# Designing a minibinder against thioredoxin

The target is thioredoxin from Pseudomonadota: MISQLTSGNFDMAVRNAPGVHVIRFWAEWCHPCRVMQPMFEQAADELNRLVHFAEVNIDESPALANEFGVMSIPTMVVVRDGKPVARTVGALPKSAITQLAMSHLG

The starting minibinder: LKEKLDRLNELLEEIFPGQEPVRPMRQYEKVVKEAERNGDGSASREKVEKVKRLVGEAASEEAREYVEEFNRVLGKLVQ

Folding the sequences together gives this model.
Amino acid sequence: MISQLTSGNFDMAVRNAPGVHVIRFWAEWCHPCRVMQPMFEQAADELNRLVHFAEVNIDESPALANEFGVMSIPTMVVVRDGKPVARTVGALPKSAITQLAMSHLG
Amino acid sequence: LKEKLDRLNELLEEIFPGQEPVRPMRQYEKVVKEAERNGDGSASREKVEKVKRLVGEAASEEAREYVEEFNRVLGKLVQ
């Protein structure tokens, strides 16, 4: 449902994959990330056939966080057909997550 | 110690609502773990001052009063 991304699988799962990918950068110490987690899961369930949802733990994959310039978490990056097309910083409710994802379909 | 940490966490939520800057919060976690390890609840002055600097750099001007109170409470961890 939600792919767990690392430097080892990121190219295959996202960079070289077609479609819309919503990627959340998070860490275990991050309280608003924990608050957001169920909303992200619900959005992934609602859009599972339309949008690929994924996560990066920035403590496990710091190079990925650096590549996307992530300086605050949670941060979501939208990648469409291998190209970053949007980002947002801060926890969002489910409806905002789904609206963000859907705005890049098509 | 628990009362101080609860207060610090409340202040951080006011300083950084809905998001946490990576660098200051990683350093804050190190201070908390040190205080939890020490029997007297203390942390080194060097680590506390680093957190104060990083939080001050990351916080908006609008959070100034919360940052000042955060720094005051955090300073109580220094032995």
């Amino acid at each position: 449902m939600i792919s767990q991304l690392t430097s080892g699988n990121f190219d295959m799962a996202v960079r070289n994959a077609p479609g819309v990918h919503v990627i959340r950068f998070w860490a275990e110490w991050c309280h608003p990330c924990r608050v957001m987690q169920p909303m992200f899961e619900q959005a992934a369930d609602e859009l599972n056939r339309l949008v690929h949802f994924a996560e990066v733990n920035i403590d496990e994959s710091p190079a990925l966080a650096n590549e996307f310039g992530v300086m605050s978490i949670p941060t979501m990056v939208v990648v469409r057909d291998g190209k970053p097309v949007a980002r947002t910083v801060g926890a969002l409710p489910k409806s905002a997550i789904t609206q963000l994802a859907m705005s890049h379909l098509g | 110690l628990k009362e101080k940490l609860d207060r610090l966490n409340e202040l951080l939520e006011e300083i950084f609502p809905g998001q946490e800057p990576v660098r200051p919060m990683r350093q804050y976690e190190k201070v908390v773990k040190e205080a939890e390890r020490n029997g007297d609840g203390s942390a080194s002055r060097e680590k506390v001052e680093k957190v104060k600097r990083l939080v001050g750099e990351a916080a908006s001007e609008e959070a100034r009063e919360y940052v000042e109170e955060f720094n005051r409470v955090l300073g109580k961890l220094v032995q």

Nothing here is measured experimentally; all structures and binding effects are computational predictions.

## Where the binder's loop meets its second helix

Introduce Pro21Lys and what you get is no clear shift in predicted binding. Pro21, in the binder's loop, only grazes the target's Met71 and Ser72, and lysine does the same. Nearby, the binder's Glu20 gains contact with the target's Trp29 while Val22 loses it. The starting design remains the running best.

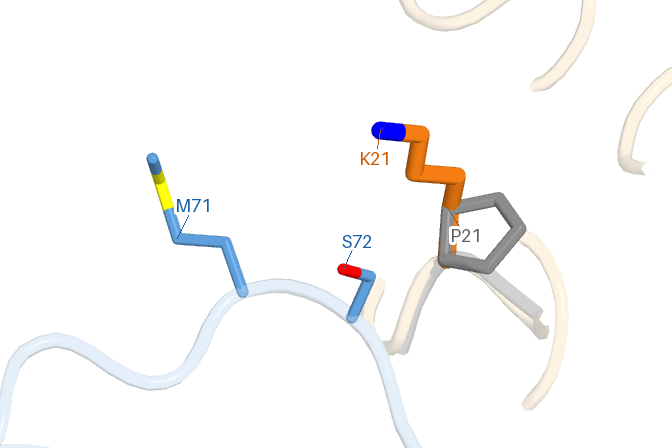
Pro21Lys beside the target's Met71 and Ser72, with the old side chain in gray, the new one in orange and target residues in blue. In every panel, a dashed line is a polar contact in that particular model; some don't hold up in repeat predictions, and the text doesn't count them.

What happens to predicted binding with Val22Pro is that it drops sharply. Val22, in the binder's second helix, nestles against the target's Trp29, Ile58, Met71, Ser72 and Ile73, and forms a backbone hydrogen bond with Met71. The mutant cannot be placed reliably on the target. Proline has no amide hydrogen to donate, so it may break that backbone pairing.

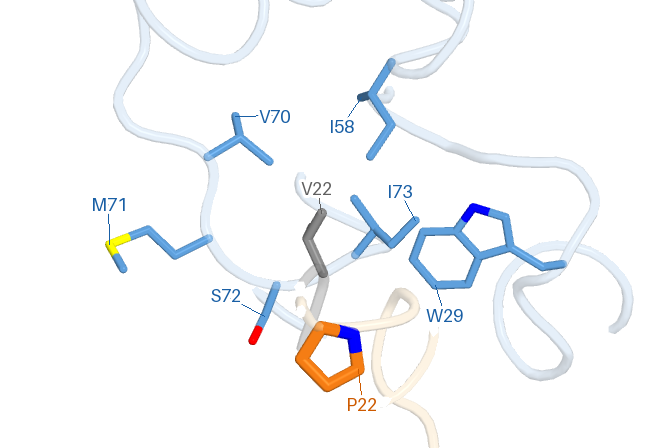
Val22Pro, laid onto the earlier design's pose, with the target's Trp29, Ile58, Val70, Met71, Ser72 and Ile73.

After Pro21Gly, the binder is predicted to bind far more loosely. The light touch on the target's Met71 and Ser72 gives way to a complex with no dependable arrangement. Glycine makes a loop more flexible, but the contacts do not reveal whether that is the cause.

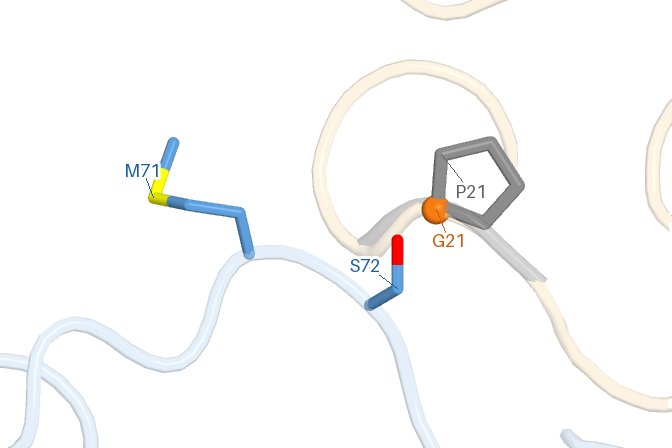
Pro21Gly next to the target's Met71 and Ser72.

Pro21Met is evaluated for its effect on binding, and the computed call is strongly unfavorable. Methionine might seem a suitable hydrophobic partner for the target's Met71, which proline only brushes, yet no convincing complex emerges. Length alone is an unlikely reason, since lysine is tolerated.

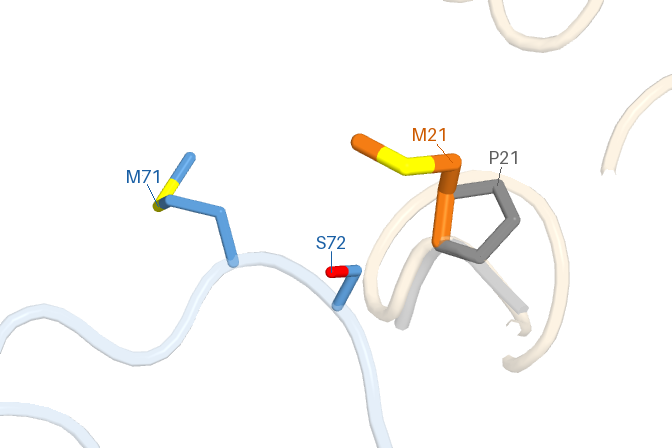
Pro21Met with the target's Met71 and Ser72.

Introduce Pro21Tyr and what you get is a steep decline in predicted binding. A large aromatic ring replaces a compact residue at the fringe of the target's Met71 and Ser72. The mutant's placement is too uncertain to show what the ring disturbs.

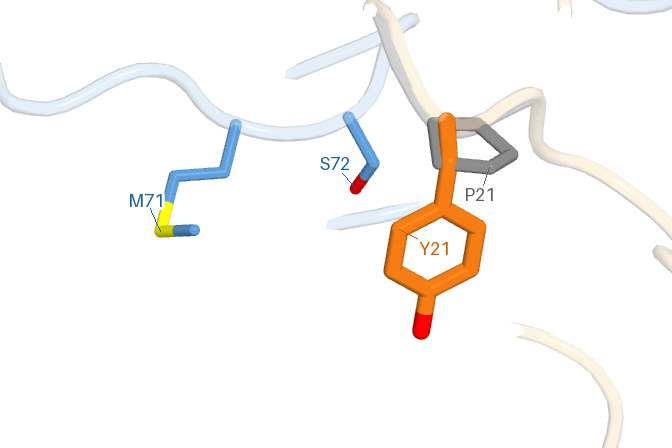
Pro21Tyr alongside the target's Met71 and Ser72.

What happens to modelled binding with Val22Leu is that it goes down. Leucine keeps all of valine's contacts, including the backbone bond to the target's Met71, and also reaches Val70. The binder's Glu20 even adds a hydrogen bond involving the backbone, with the target's Ser72. More contact need not mean a better fit: this hydrophobic spot may simply match the smaller valine more closely, and valine stays.

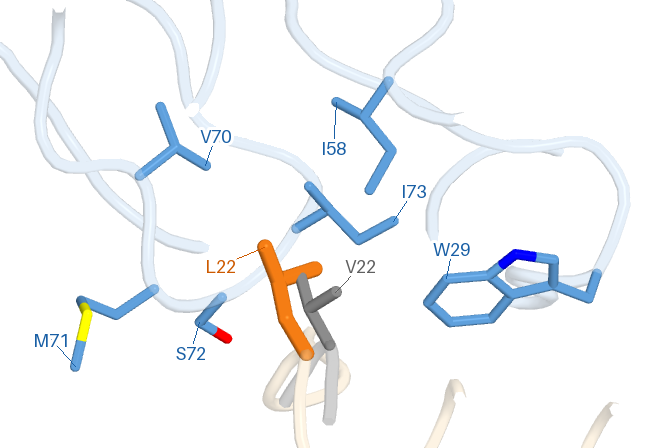
Val22Leu among the target's Trp29, Ile58, Val70, Met71, Ser72 and Ile73.

## The binder's first helix and loop

After Glu13Gln, the binder is expected to bind tighter. Glu13, in the first helix, makes only glancing contact with the target's His31, whereas glutamine settles against it. The two side chains are nearly the same shape, so the gain plausibly comes from losing the charge, since a neutral amide is easier to shield from water. This mutant becomes the running best.

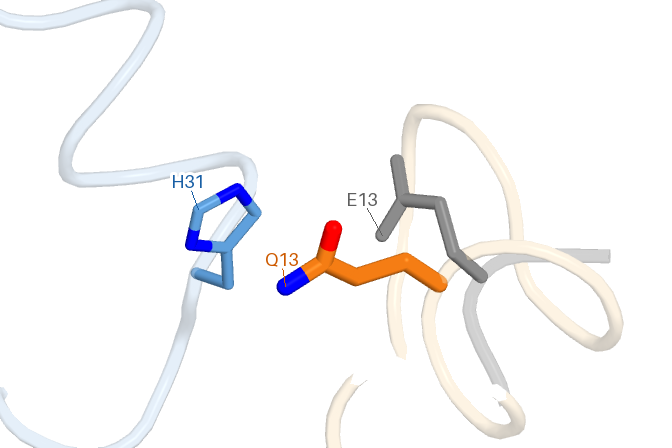
Glu13Gln beside the target's His31.

Pro21Arg is assessed against the new running best, and the predicted effect on binding is strongly unfavorable. Proline's marginal contact with the target's Met71 and Ser72 is replaced by no trustworthy pose at all. Arginine is long and positive like the tolerated lysine, and the contacts do not explain the difference.

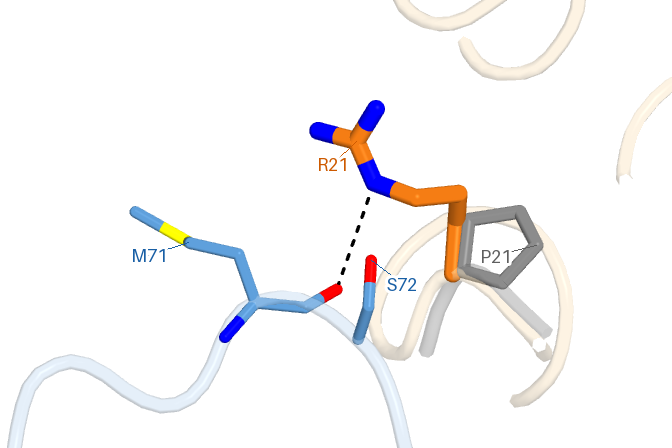
Pro21Arg near the target's Met71 and Ser72.

Introduce Glu20Gly and what you get is a large decline in computed binding. Glu20, in the binder's loop, lies against the target's Cys30 and Pro32 while its backbone hydrogen-bonds to that of Ile73. With glycine, the binder finds no well-defined position. Removing the side chain probably costs that packing and may loosen the backbone that pairs with Ile73.

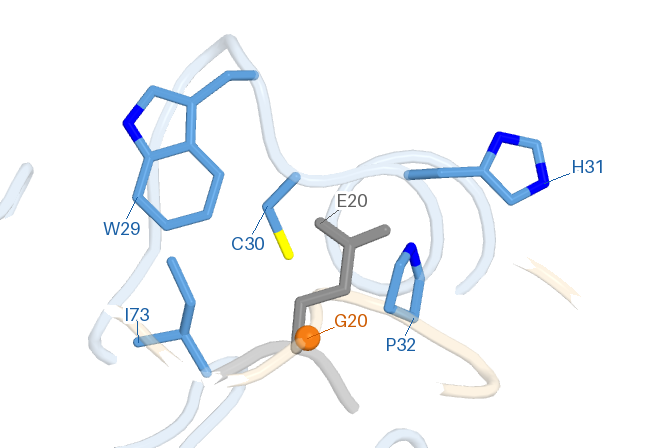
Glu20Gly, laid onto the earlier design's pose, with the target's Trp29, Cys30, His31, Pro32 and Ile73.

What happens to predicted binding with Pro21Asn is that it falls steeply. Asparagine is small and polar, but it too leaves the complex unresolved. Although proline has little contact with the target's Met71 and Ser72, it is evidently hard to replace, perhaps because it sits between residues whose backbones both bond to the target.

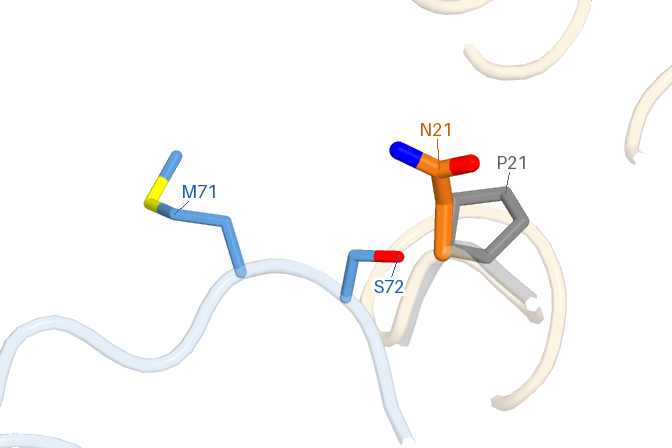
Pro21Asn beside the target's Met71 and Ser72.

After Glu20Pro, the binder likely binds much more loosely, according to the prediction. No credible pose remains to preserve glutamate's contacts with the target's Cys30 and Pro32. Proline has little reach, restricts the backbone and lacks an amide hydrogen, any of which could upset that packing or the pairing with Ile73.

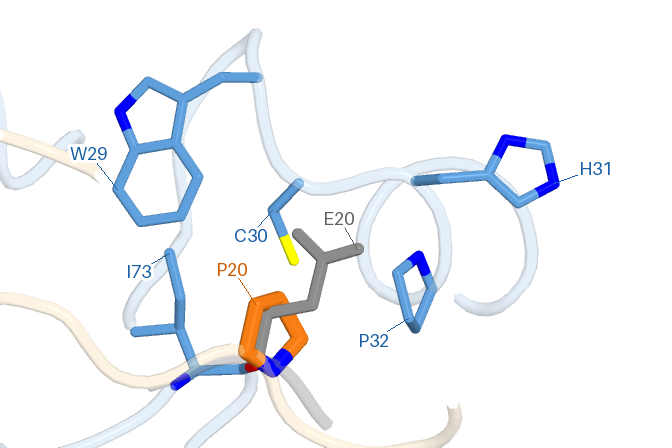
Glu20Pro with the target's Trp29, Cys30, His31, Pro32 and Ile73.

Glu20Tyr is evaluated for its effect on binding, and the computed call is favorable. Tyrosine retains the contacts with the target's Cys30 and Pro32 and the backbone bond to Ile73, and extends to Trp29 and His31. A broad, flat ring probably covers this ring-rich, largely nonpolar surface better than a carboxylate can. The replacement joins Gln13 in the running best.

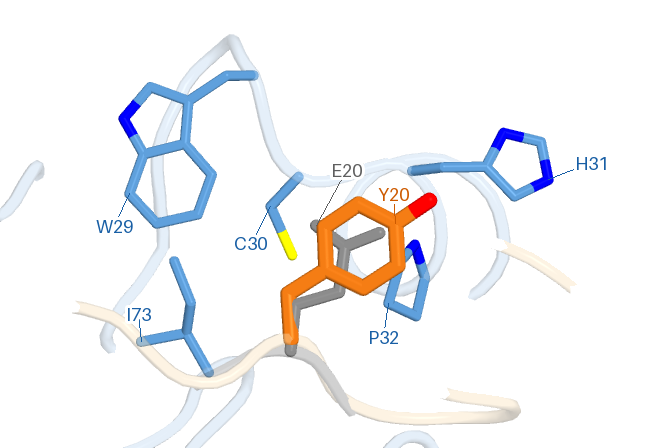
Glu20Tyr against the target's Trp29, Cys30, His31, Pro32 and Ile73.

## Around the target's Trp29

Introduce Met25Phe and what you get is essentially no shift in predicted binding. Met25, in the binder's second helix, rests on the target's Trp29, as does phenylalanine. Meanwhile the binder's Val22 loses contact with the target's Ile73, and Arg26 with Trp29. Any benefit of pairing aromatic rings may be offset by these losses, and methionine is kept.

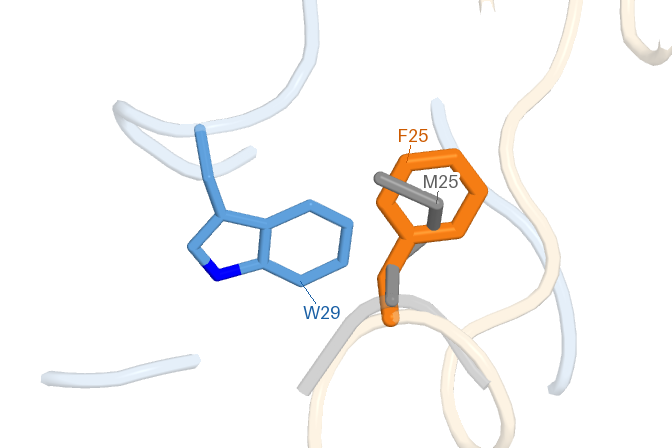
Met25Phe beside the target's Trp29.

What happens to predicted binding with Glu29Gln is that it goes up. This residue of the binder's second helix leans on the target's Trp29 both before and after, while the binder's Arg26 trades contact with Trp29 for contact with Ile58. A neutral amide may be more comfortable than a negative charge beside the electron-rich indole, and the change at Arg26 could also contribute. Gln29 is carried into the running best.

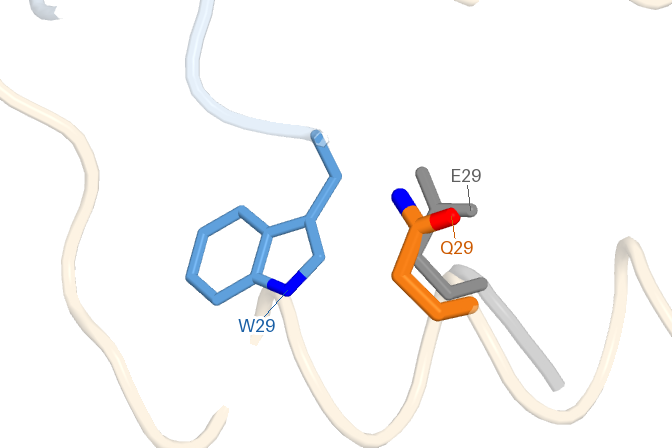
The binder's Glu29Gln next to the target's Trp29.

After Met25Trp, the binder is predicted to bind far more loosely. Methionine's contact with the target's Trp29 gives way to a binder that cannot be positioned with any certainty. Since phenylalanine is accepted here, the likely obstacle is the extra bulk of tryptophan's fused rings.

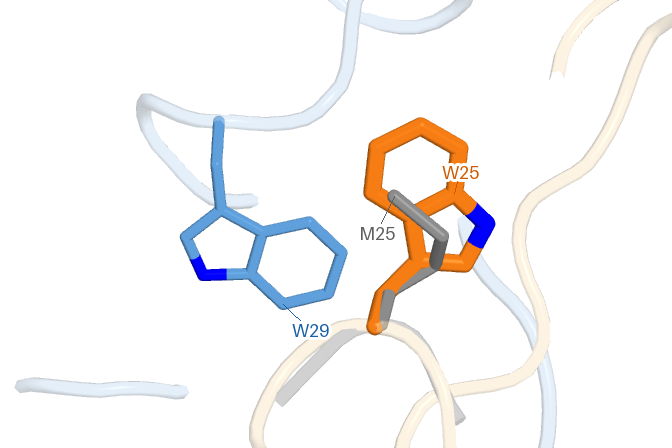
Met25Trp with the target's Trp29.

Tyr20Ile is examined for its effect on binding, and the modelled call is strongly unfavorable. Isoleucine still touches the target's Trp29, Cys30 and Pro32 and keeps the backbone bond to Ile73, but no longer reaches His31. The binder's Arg26 also loses its packing against Ile58. Hydrophobicity alone seems insufficient: a short side chain branched close to the backbone may fit this surface poorly. Tyrosine stays.

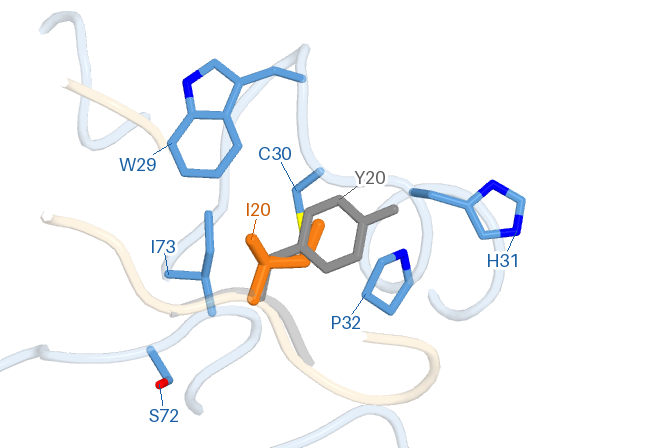
Tyr20Ile among the target's Trp29, Cys30, His31, Pro32, Ser72 and Ile73.

Introduce Arg26Lys and what you get is little shift in predicted binding. Arg26, in the second helix, forms a salt bridge with the target's Asp59, lies against Ile58 and hydrogen-bonds to its backbone. Lysine gives up the Ile58 interactions and rests on Trp29, but keeps the salt bridge, which suggests that the positive charge matters more than the exact packing. The running best keeps arginine.

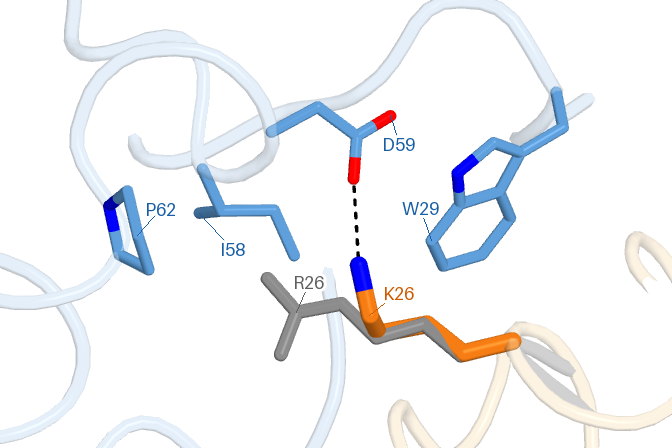
Arg26Lys with the target's Trp29, Ile58, Asp59 and Pro62.

## The whole interface

The best design overall carries Glu13Gln, Glu20Tyr and Glu29Gln. Its predicted binding is far better than that of the starting design, and its interface is modelled with confidence.

Its sequence: LKEKLDRLNELLQEIFPGQYPVRPMRQYQKVVKEAERNGDGSASREKVEKVKRLVGEAASEEAREYVEEFNRVLGKLVQ

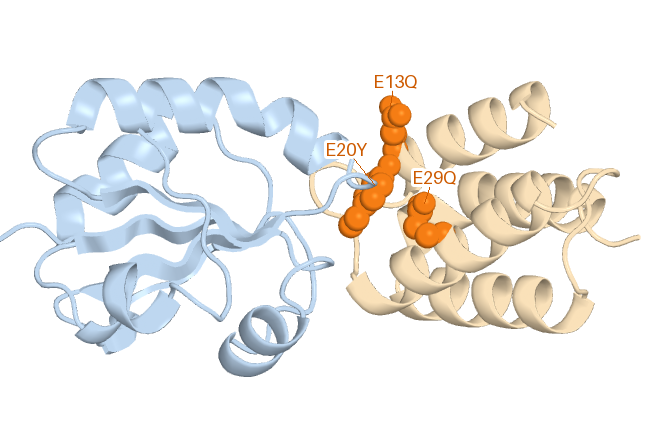
The final complex, with the target in pale blue, the binder in pale orange and the side chains changed from the start as orange spheres.

## What this target wants from a binder

The predictions favor a binder whose backbone pairs with the target's loops: Gly18 with the target's Ala91, Tyr20 with Ile73, and Val22 with Met71. The binder's Gln19 adds a hydrogen bond to the target's Ser72, though neither it nor Gly18 is varied here.

Among side chains, they favor tyrosine at binder position 20, spread across the target's Trp29 to Pro32, and a compact valine at 22 against Ile58 and Met71 to Ile73. Neutral glutamine is preferred to glutamate at 13, beside the target's His31, and at 29, beside its Trp29. Position 25 accepts methionine or phenylalanine against that same tryptophan, and position 26 accepts arginine or lysine opposite the target's Asp59.

They disfavor glycine, proline and isoleucine at binder position 20, proline and, less severely, leucine at 22, and tryptophan at 25. Pro21 is best left in place despite its slight contact with the target, since lysine only matches it and every other replacement tried is predicted to weaken binding greatly.